Reading substitutions in a minibinder against a universal stress protein

The target, a universal stress protein from Pseudomonadota: MYKHILVPVDGSDLSTKSFREGVELAKAIGARVTAVSVVIASHAPRGAGTAMLGKHVLEDAAEEYLKGVAAIAREAGVAVETFYVVGDSPHEEIIAAAKARGCDLICMGSHGRSLLAGLFLGNEAASVITGCRIPVLIIR

The starting 64-residue minibinder: SREAYLEAFQKALAELARQIEAAAPTIKDGDRFTTTFTDEDGNRNLVTATPHGGNAIITKEELN

The binder's first helix lies against the target from Gly118 to Thr130. Its third strand pairs with the target's backbone at Val136 and Ile138, and its Glu61 forms a salt bridge with target Arg133. Residues numbered above 64 are the target's, and the rest are the binder's unless stated otherwise.

All structures and binding effects here are computed from modelled interfaces, not measured. Each variant is compared with the parent sequence, the best design so far, and only an improvement is carried forward.

1. Does F9I with E21A damage the interface? Yes, predicted binding suffers greatly. Phe9, in the first helix, rests against target Ala126, Ile129 and Thr130, whereas the smaller isoleucine reaches only Thr130. Binder position 21 loses a faint contact with Leu116, and the Glu61 salt bridge also goes. Lost aromatic packing is a plausible cause, though it is not tested alone.

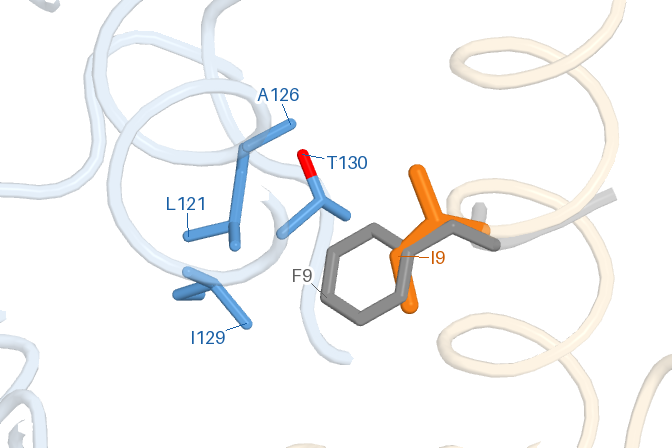
F9I, with the old side chain gray, the new one orange, and target Leu121, Ala126, Ile129 and Thr130 blue. Throughout, dashed lines are the polar contacts of just the one model drawn; the text goes by what most predictions agree on, which may be fewer bonds.

2. Should Q10F, N55M and I57W together be considered a gain-of-binding variant? No, the predicted loss is large. In the parent sequence, Gln10 and Asn55 hydrogen-bond to the target's backbone, and Ile57 sits against target Tyr2 and Leu137. The variant cannot be placed reliably on the target, so its contacts offer no explanation.

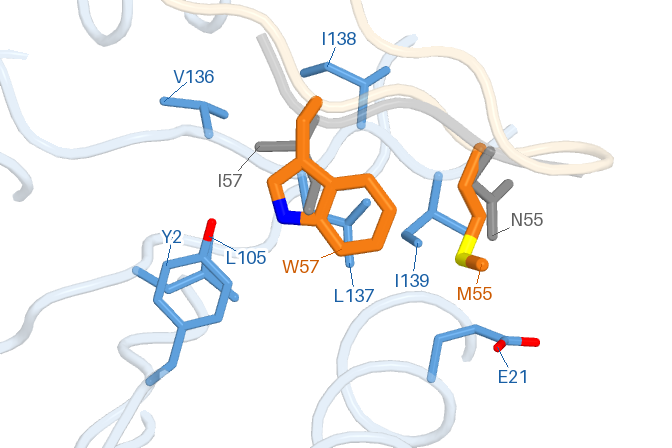
I57W and N55M near target Tyr2, Glu21, Leu137 and Ile139.

3. Does a variant with F9I, K60Q and E61K bind better or worse than the parent sequence? Much worse, by prediction. Ile9 again keeps only Thr130, Gln60 merely grazes the target helix, and Lys61 replaces the salt bridge with a like charge near Arg133. Any of these could contribute.

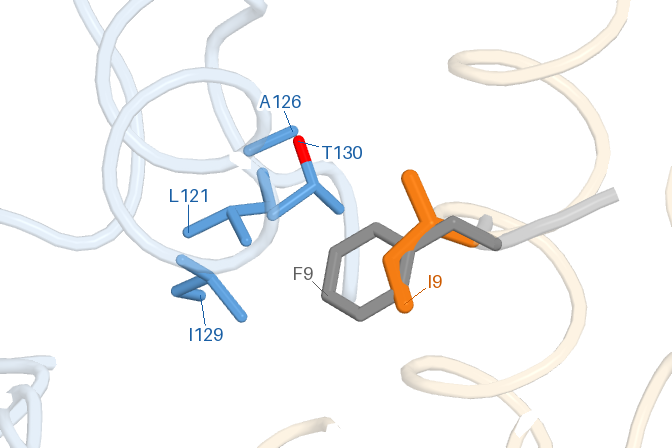
F9I beside target Leu121, Ala126, Ile129 and Thr130.

4. Does K60P harm the interface? Yes, computed binding falls sharply. This strand position shifts its contact from target Thr130 to Ile129, and neighbouring Glu61 loses its salt bridge. Proline restricts the backbone and lacks an amide hydrogen, so it may distort the strand.

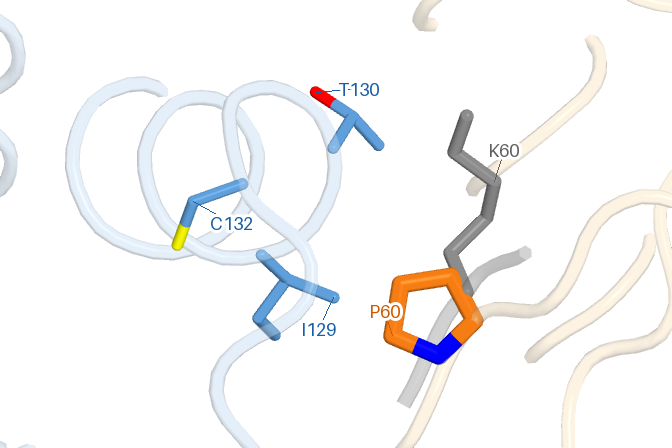
K60P beside target Ile129, Thr130 and Cys132.

5. Is T59S with K60W a gain-of-binding variant? Yes, it is predicted to gain binding, and it becomes the parent sequence. Ser59 keeps threonine's contact with target Pro135. Where lysine met only Thr130, Trp60 spreads over Ile129, Thr130 and Cys132, while Gln10 picks up Phe120. The broad indole ring plausibly suits this largely nonpolar patch, although the two substitutions are not separated.

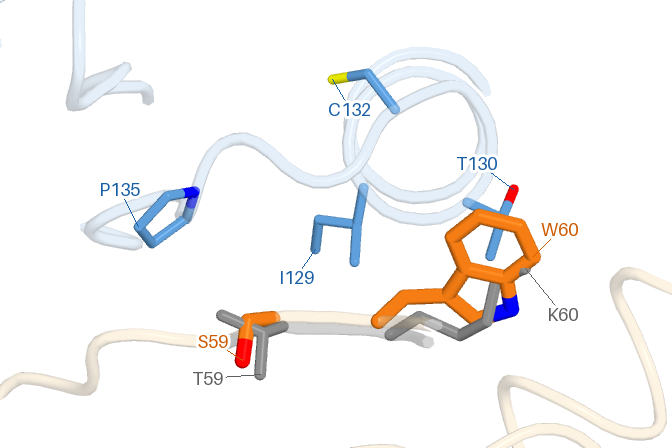
K60W and T59S with target Ile129, Thr130, Cys132 and Pro135.

6. Would E61P damage this interface? Yes, modelled binding suffers badly. Glu61 lies against target Arg133 and pairs with its charge, while proline makes no lasting contact. Trp60 shifts from Cys132 toward Arg133, and His52 leaves Leu137, suggesting a disturbance that spreads beyond the lost charge.

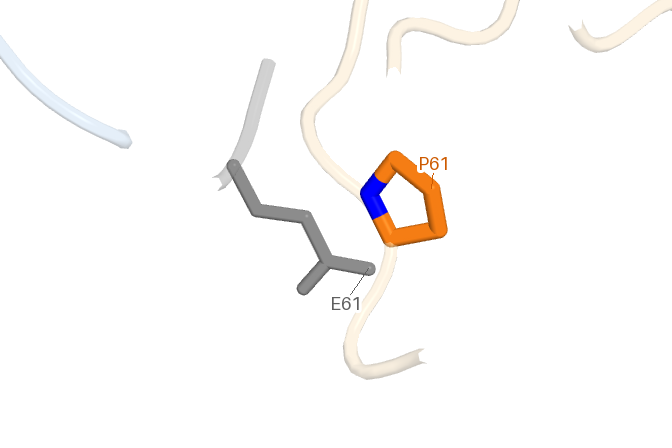
E61P, with the old binder laid onto the new pose and no target residue close enough to draw.

7. Do Y5F and R18E amount to a gain? No, predicted binding is about the same. Phenylalanine meets target Thr130 as tyrosine does, so the hydroxyl appears dispensable. Helix position 18 has no persistent contact with either charge, which may be why the reversal is tolerated.

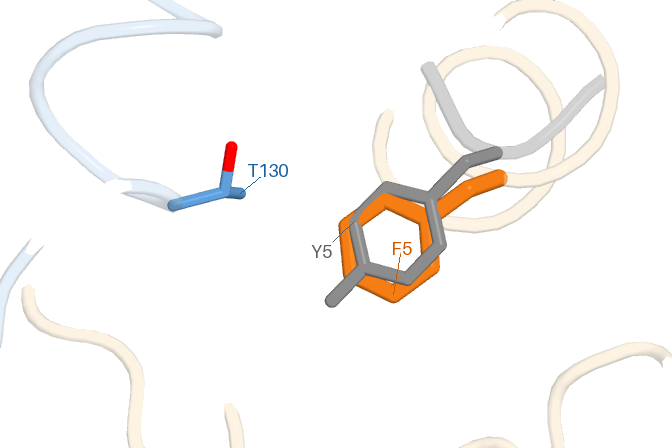
Y5F beside target Thr130.

8. Suppose you could order L13F, A14L and E61D together: would binding be better or worse? Worse; predicted binding drops. Phe13 keeps leucine's contact with target Leu121, and Leu14 only brushes Phe120, so the added helix bulk seems to buy little. The shorter Asp61 retains the salt bridge but no longer nestles against Arg133.

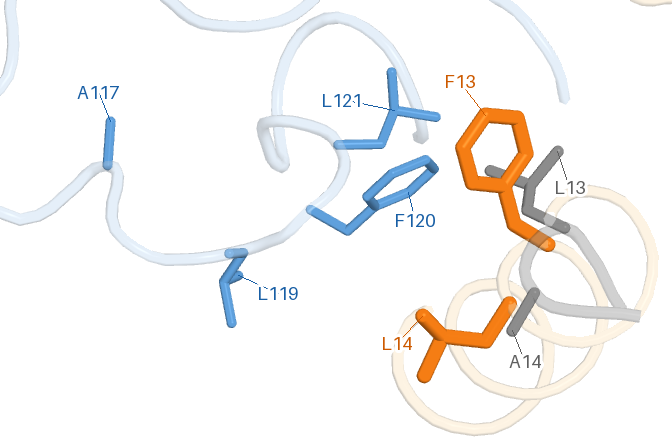
L13F and A14L near target Ala117, Leu119, Phe120 and Leu121.

9. Do R2M, Q10M and E61Y damage the interface? Yes, binding is expected to suffer severely. Met2 gives up arginine's hydrogen bonds to target Ser127 and Thr130, Met10 loses the bond to the Leu121 backbone, and Tyr61 cannot form the salt bridge. The replacements make glancing contact at most, so polar interactions seem to be lost without compensation.

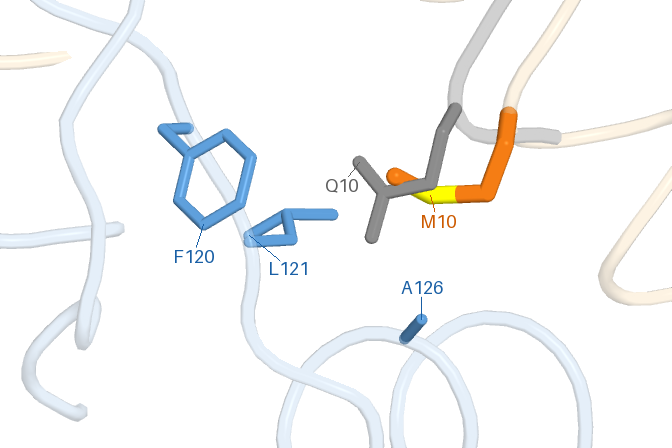
Q10M near target Phe120, Leu121 and Ala126.

10. Should Q10K, A56H and E61A count as a gain-of-binding variant? No, the predicted effect is neutral. Lys10 keeps the hydrogen bond to target Leu121 and adds one to Asn123. His56 preserves the strand pairing and reaches Leu116, while Ala61 loses the salt bridge. Gains may offset a loss, or the bridge may matter little.

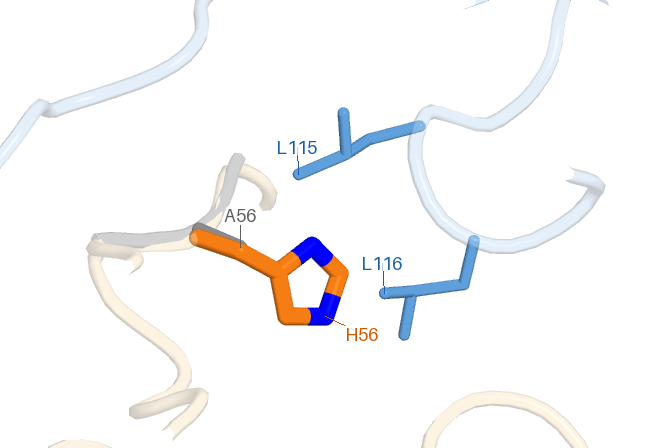
A56H beside target Leu115 and Leu116.

11. Does L13N with I57L bind better or worse than the parent sequence? Far worse, in the prediction. Asn13 puts a polar amide against the target's nonpolar Phe120 and Leu121, probably a poor match. Leu57 holds Leu137 but loses target Tyr2, and farther along the strand, contact with Pro135 and the salt bridge disappear. Either substitution could be responsible.

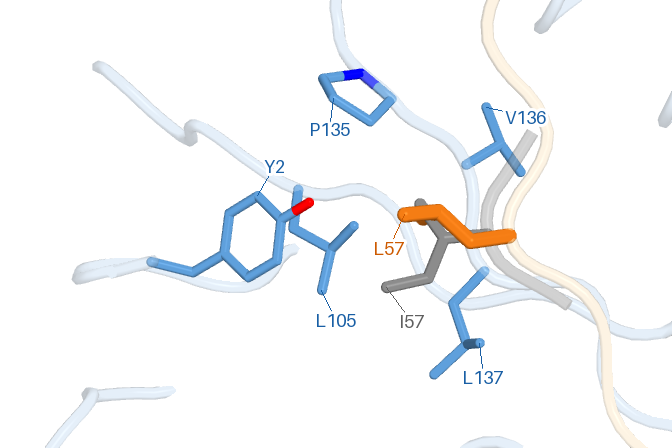
I57L among target Tyr2, Leu105, Pro135, Val136 and Leu137.

12. Does Y5F alone damage the interface? No, binding is predicted to hold. Either ring rests on target Thr130, supporting the inference that the hydroxyl adds little. The parent sequence keeps Tyr5.

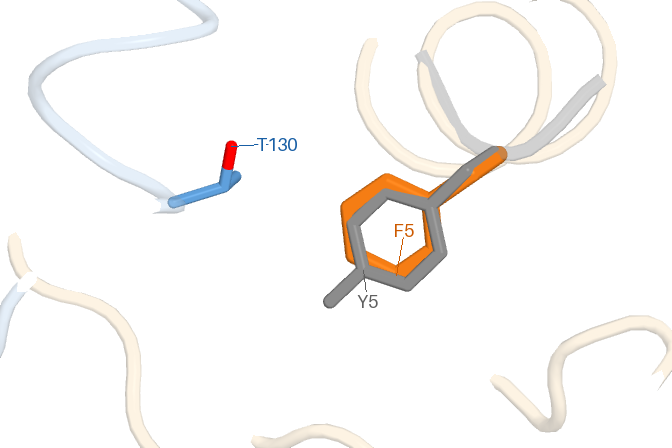
Y5F with target Thr130.

13. Is the combination of L6H, A17S and A56L a gain? No, it loses a great deal of predicted binding. His6 trades nonpolar contact with target Ala126 for a hydrogen bond to Ser127, Ser17 bonds to the Leu119 backbone, and Leu56 leans on Leu119. Elsewhere, the salt bridge and the contact between His52 and Leu137 vanish. New hydrogen bonds may not repay the cost of taking polar groups out of water.

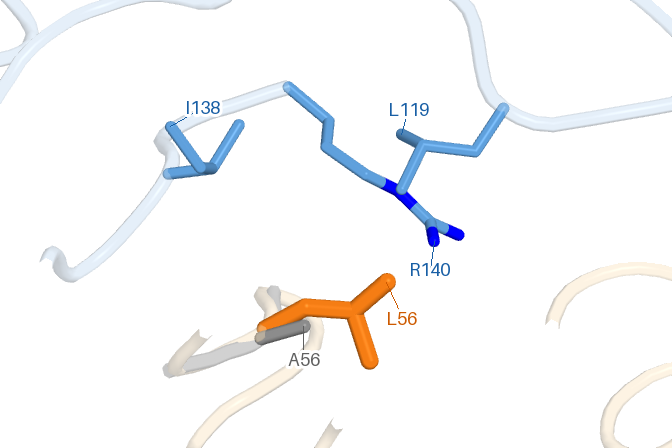
A56L near target Leu119, Ile138 and Arg140.

14. If you ordered Q10I with A56V, should you expect better or worse binding? Worse; computed binding drops steeply. Ile10 loses glutamine's hold on target Phe120 and Leu121 and only skims Ala126, which Phe9 now leaves. Val56 keeps the backbone pairing with Ile138 but adds no contact that might compensate.

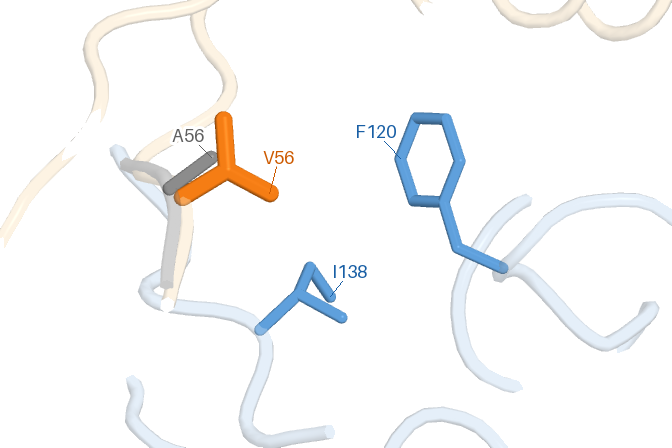
A56V with target Phe120 and Ile138.

15. Does A56L by itself damage the interface? No, it is predicted to benefit binding, and it joins the parent sequence. Leucine keeps the backbone bond to target Ile138 and reaches Leu119, as Leu13 now does too. This nonpolar cluster apparently outweighs losing the salt bridge and the His52 contact. The loss in variant 13 therefore points to L6H, A17S or both, at least alongside Leu56.

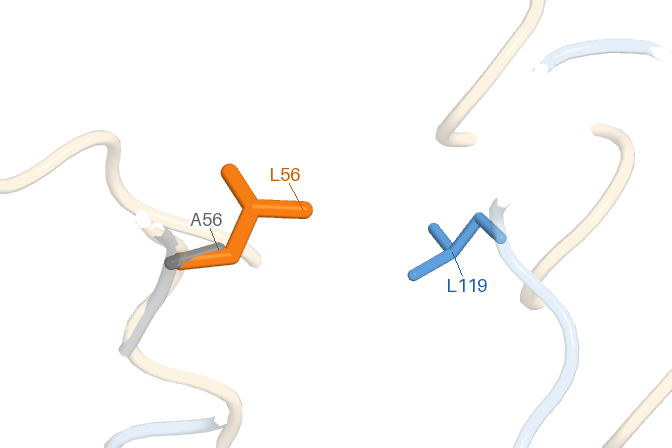
A56L beside target Leu119.

16. Should R2E, N55V and L56I be considered a gain? No, predicted binding is far weaker. In the parent sequence, Arg2 bonds to target Ser127 and Thr130, Asn55 contacts Ile139, and Leu56 contacts Leu119. No trustworthy arrangement emerges for the variant, so the cause remains open.

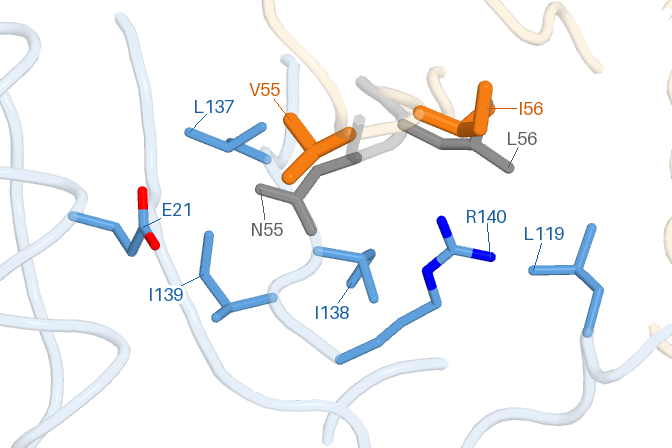
L56I and N55V, laid onto the earlier design's pose, near target Leu119, Ile138, Ile139 and Arg140.

17. Is binding better or worse with R2Q and N55P? Worse; it drops in the model. Gln2 scarcely reaches target Ser127 and lacks arginine's hydrogen bonds. Pro55 adds Leu137 to its contact with Ile139, but Leu56 and Ala17 both part from Leu119. Lost hydrogen bonds and a constrained strand are both plausible causes.

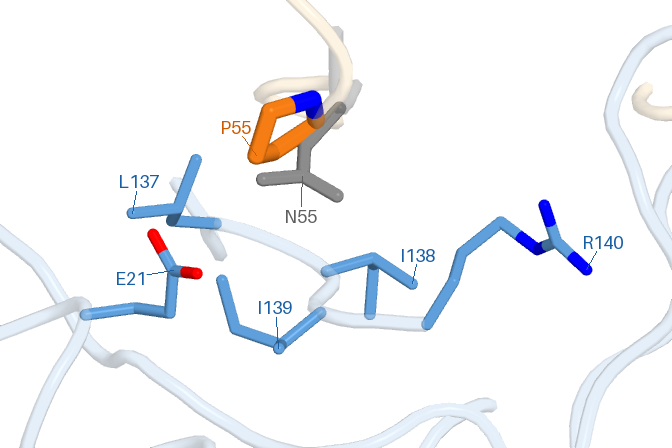
N55P near target Glu21, Leu137, Ile138, Ile139 and Arg140.

18. Do Y5F, A8L and Q10F damage the interface? No, predicted binding improves, and all three are kept. Phe5 stays on target Thr130, and Leu8 makes no stable contact. Phe10 exchanges glutamine's backbone hydrogen bond and Phe120 contact for packing against Arg113, Leu121, Gly122 and Ala126. Glu7 gains a salt bridge to Arg113, while Leu13 and Ala17 switch to Leu115 and Leu116, respectively. The broad ring at position 10 may drive this rearrangement, but no variant isolates it.

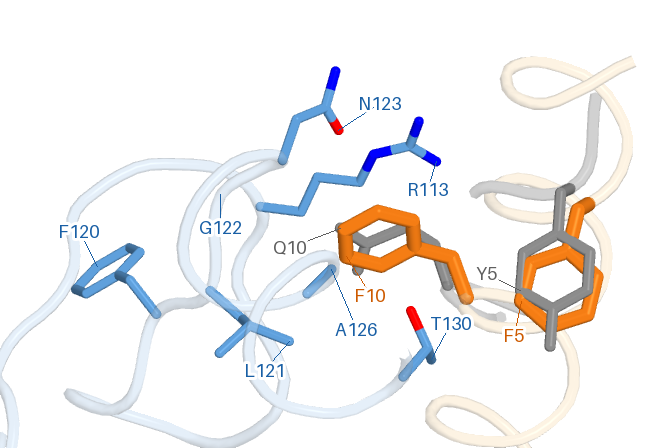
Q10F and Y5F with target residues including Arg113, Leu121, Gly122, Ala126 and Thr130.

Variant 18 is the best design overall, carrying Y5F, A8L, Q10F, A56L, T59S and K60W. Its interface is modelled with confidence, and it is predicted to bind far better than the starting design.

Its sequence: SREAFLELFFKALAELARQIEAAAPTIKDGDRFTTTFTDEDGNRNLVTATPHGGNLIISWEELN

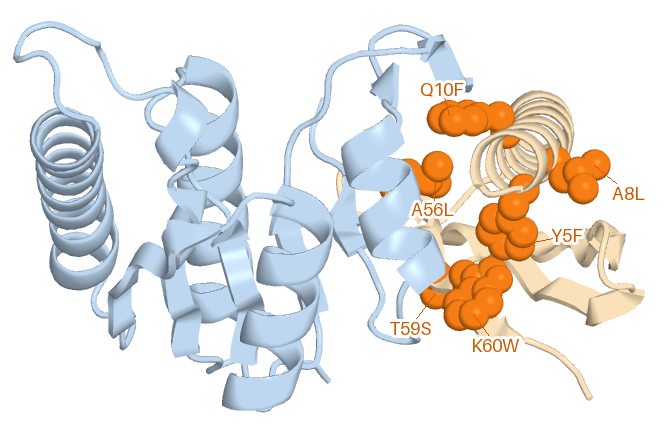
The whole final complex, with the target pale blue, the binder pale orange, and side chains that differ from the start as orange spheres.

For this target, the predictions favor broad nonpolar contact from a helix and a backbone-paired strand. On the binder's helix, that means phenylalanine at 9 and 10 around target Ala126, either tyrosine or phenylalanine at 5, nonpolar residues at 6, 13 and 17, and Arg2 to bond with target Ser127. Glutamine or lysine at 10 offers a backbone hydrogen bond in place of the ring.

On the binder's strand, they favor Leu56 against target Leu119, the one gain shown in isolation, and Trp60, introduced with Ser59, over Ile129, Thr130 and Cys132. Asn55, Ile57 and the unvaried Ile58 complete the strand's contacts. Glu61 stays beside Arg133, although its salt bridge appears dispensable.

The clearest thing to avoid is proline at 60 or 61. The predictions also disfavor variants with proline at 55, isoleucine at 9 or 10, valine or isoleucine at 56, polar replacements on the helix's nonpolar face, or loss of Arg2, though each of these appears only alongside other substitutions.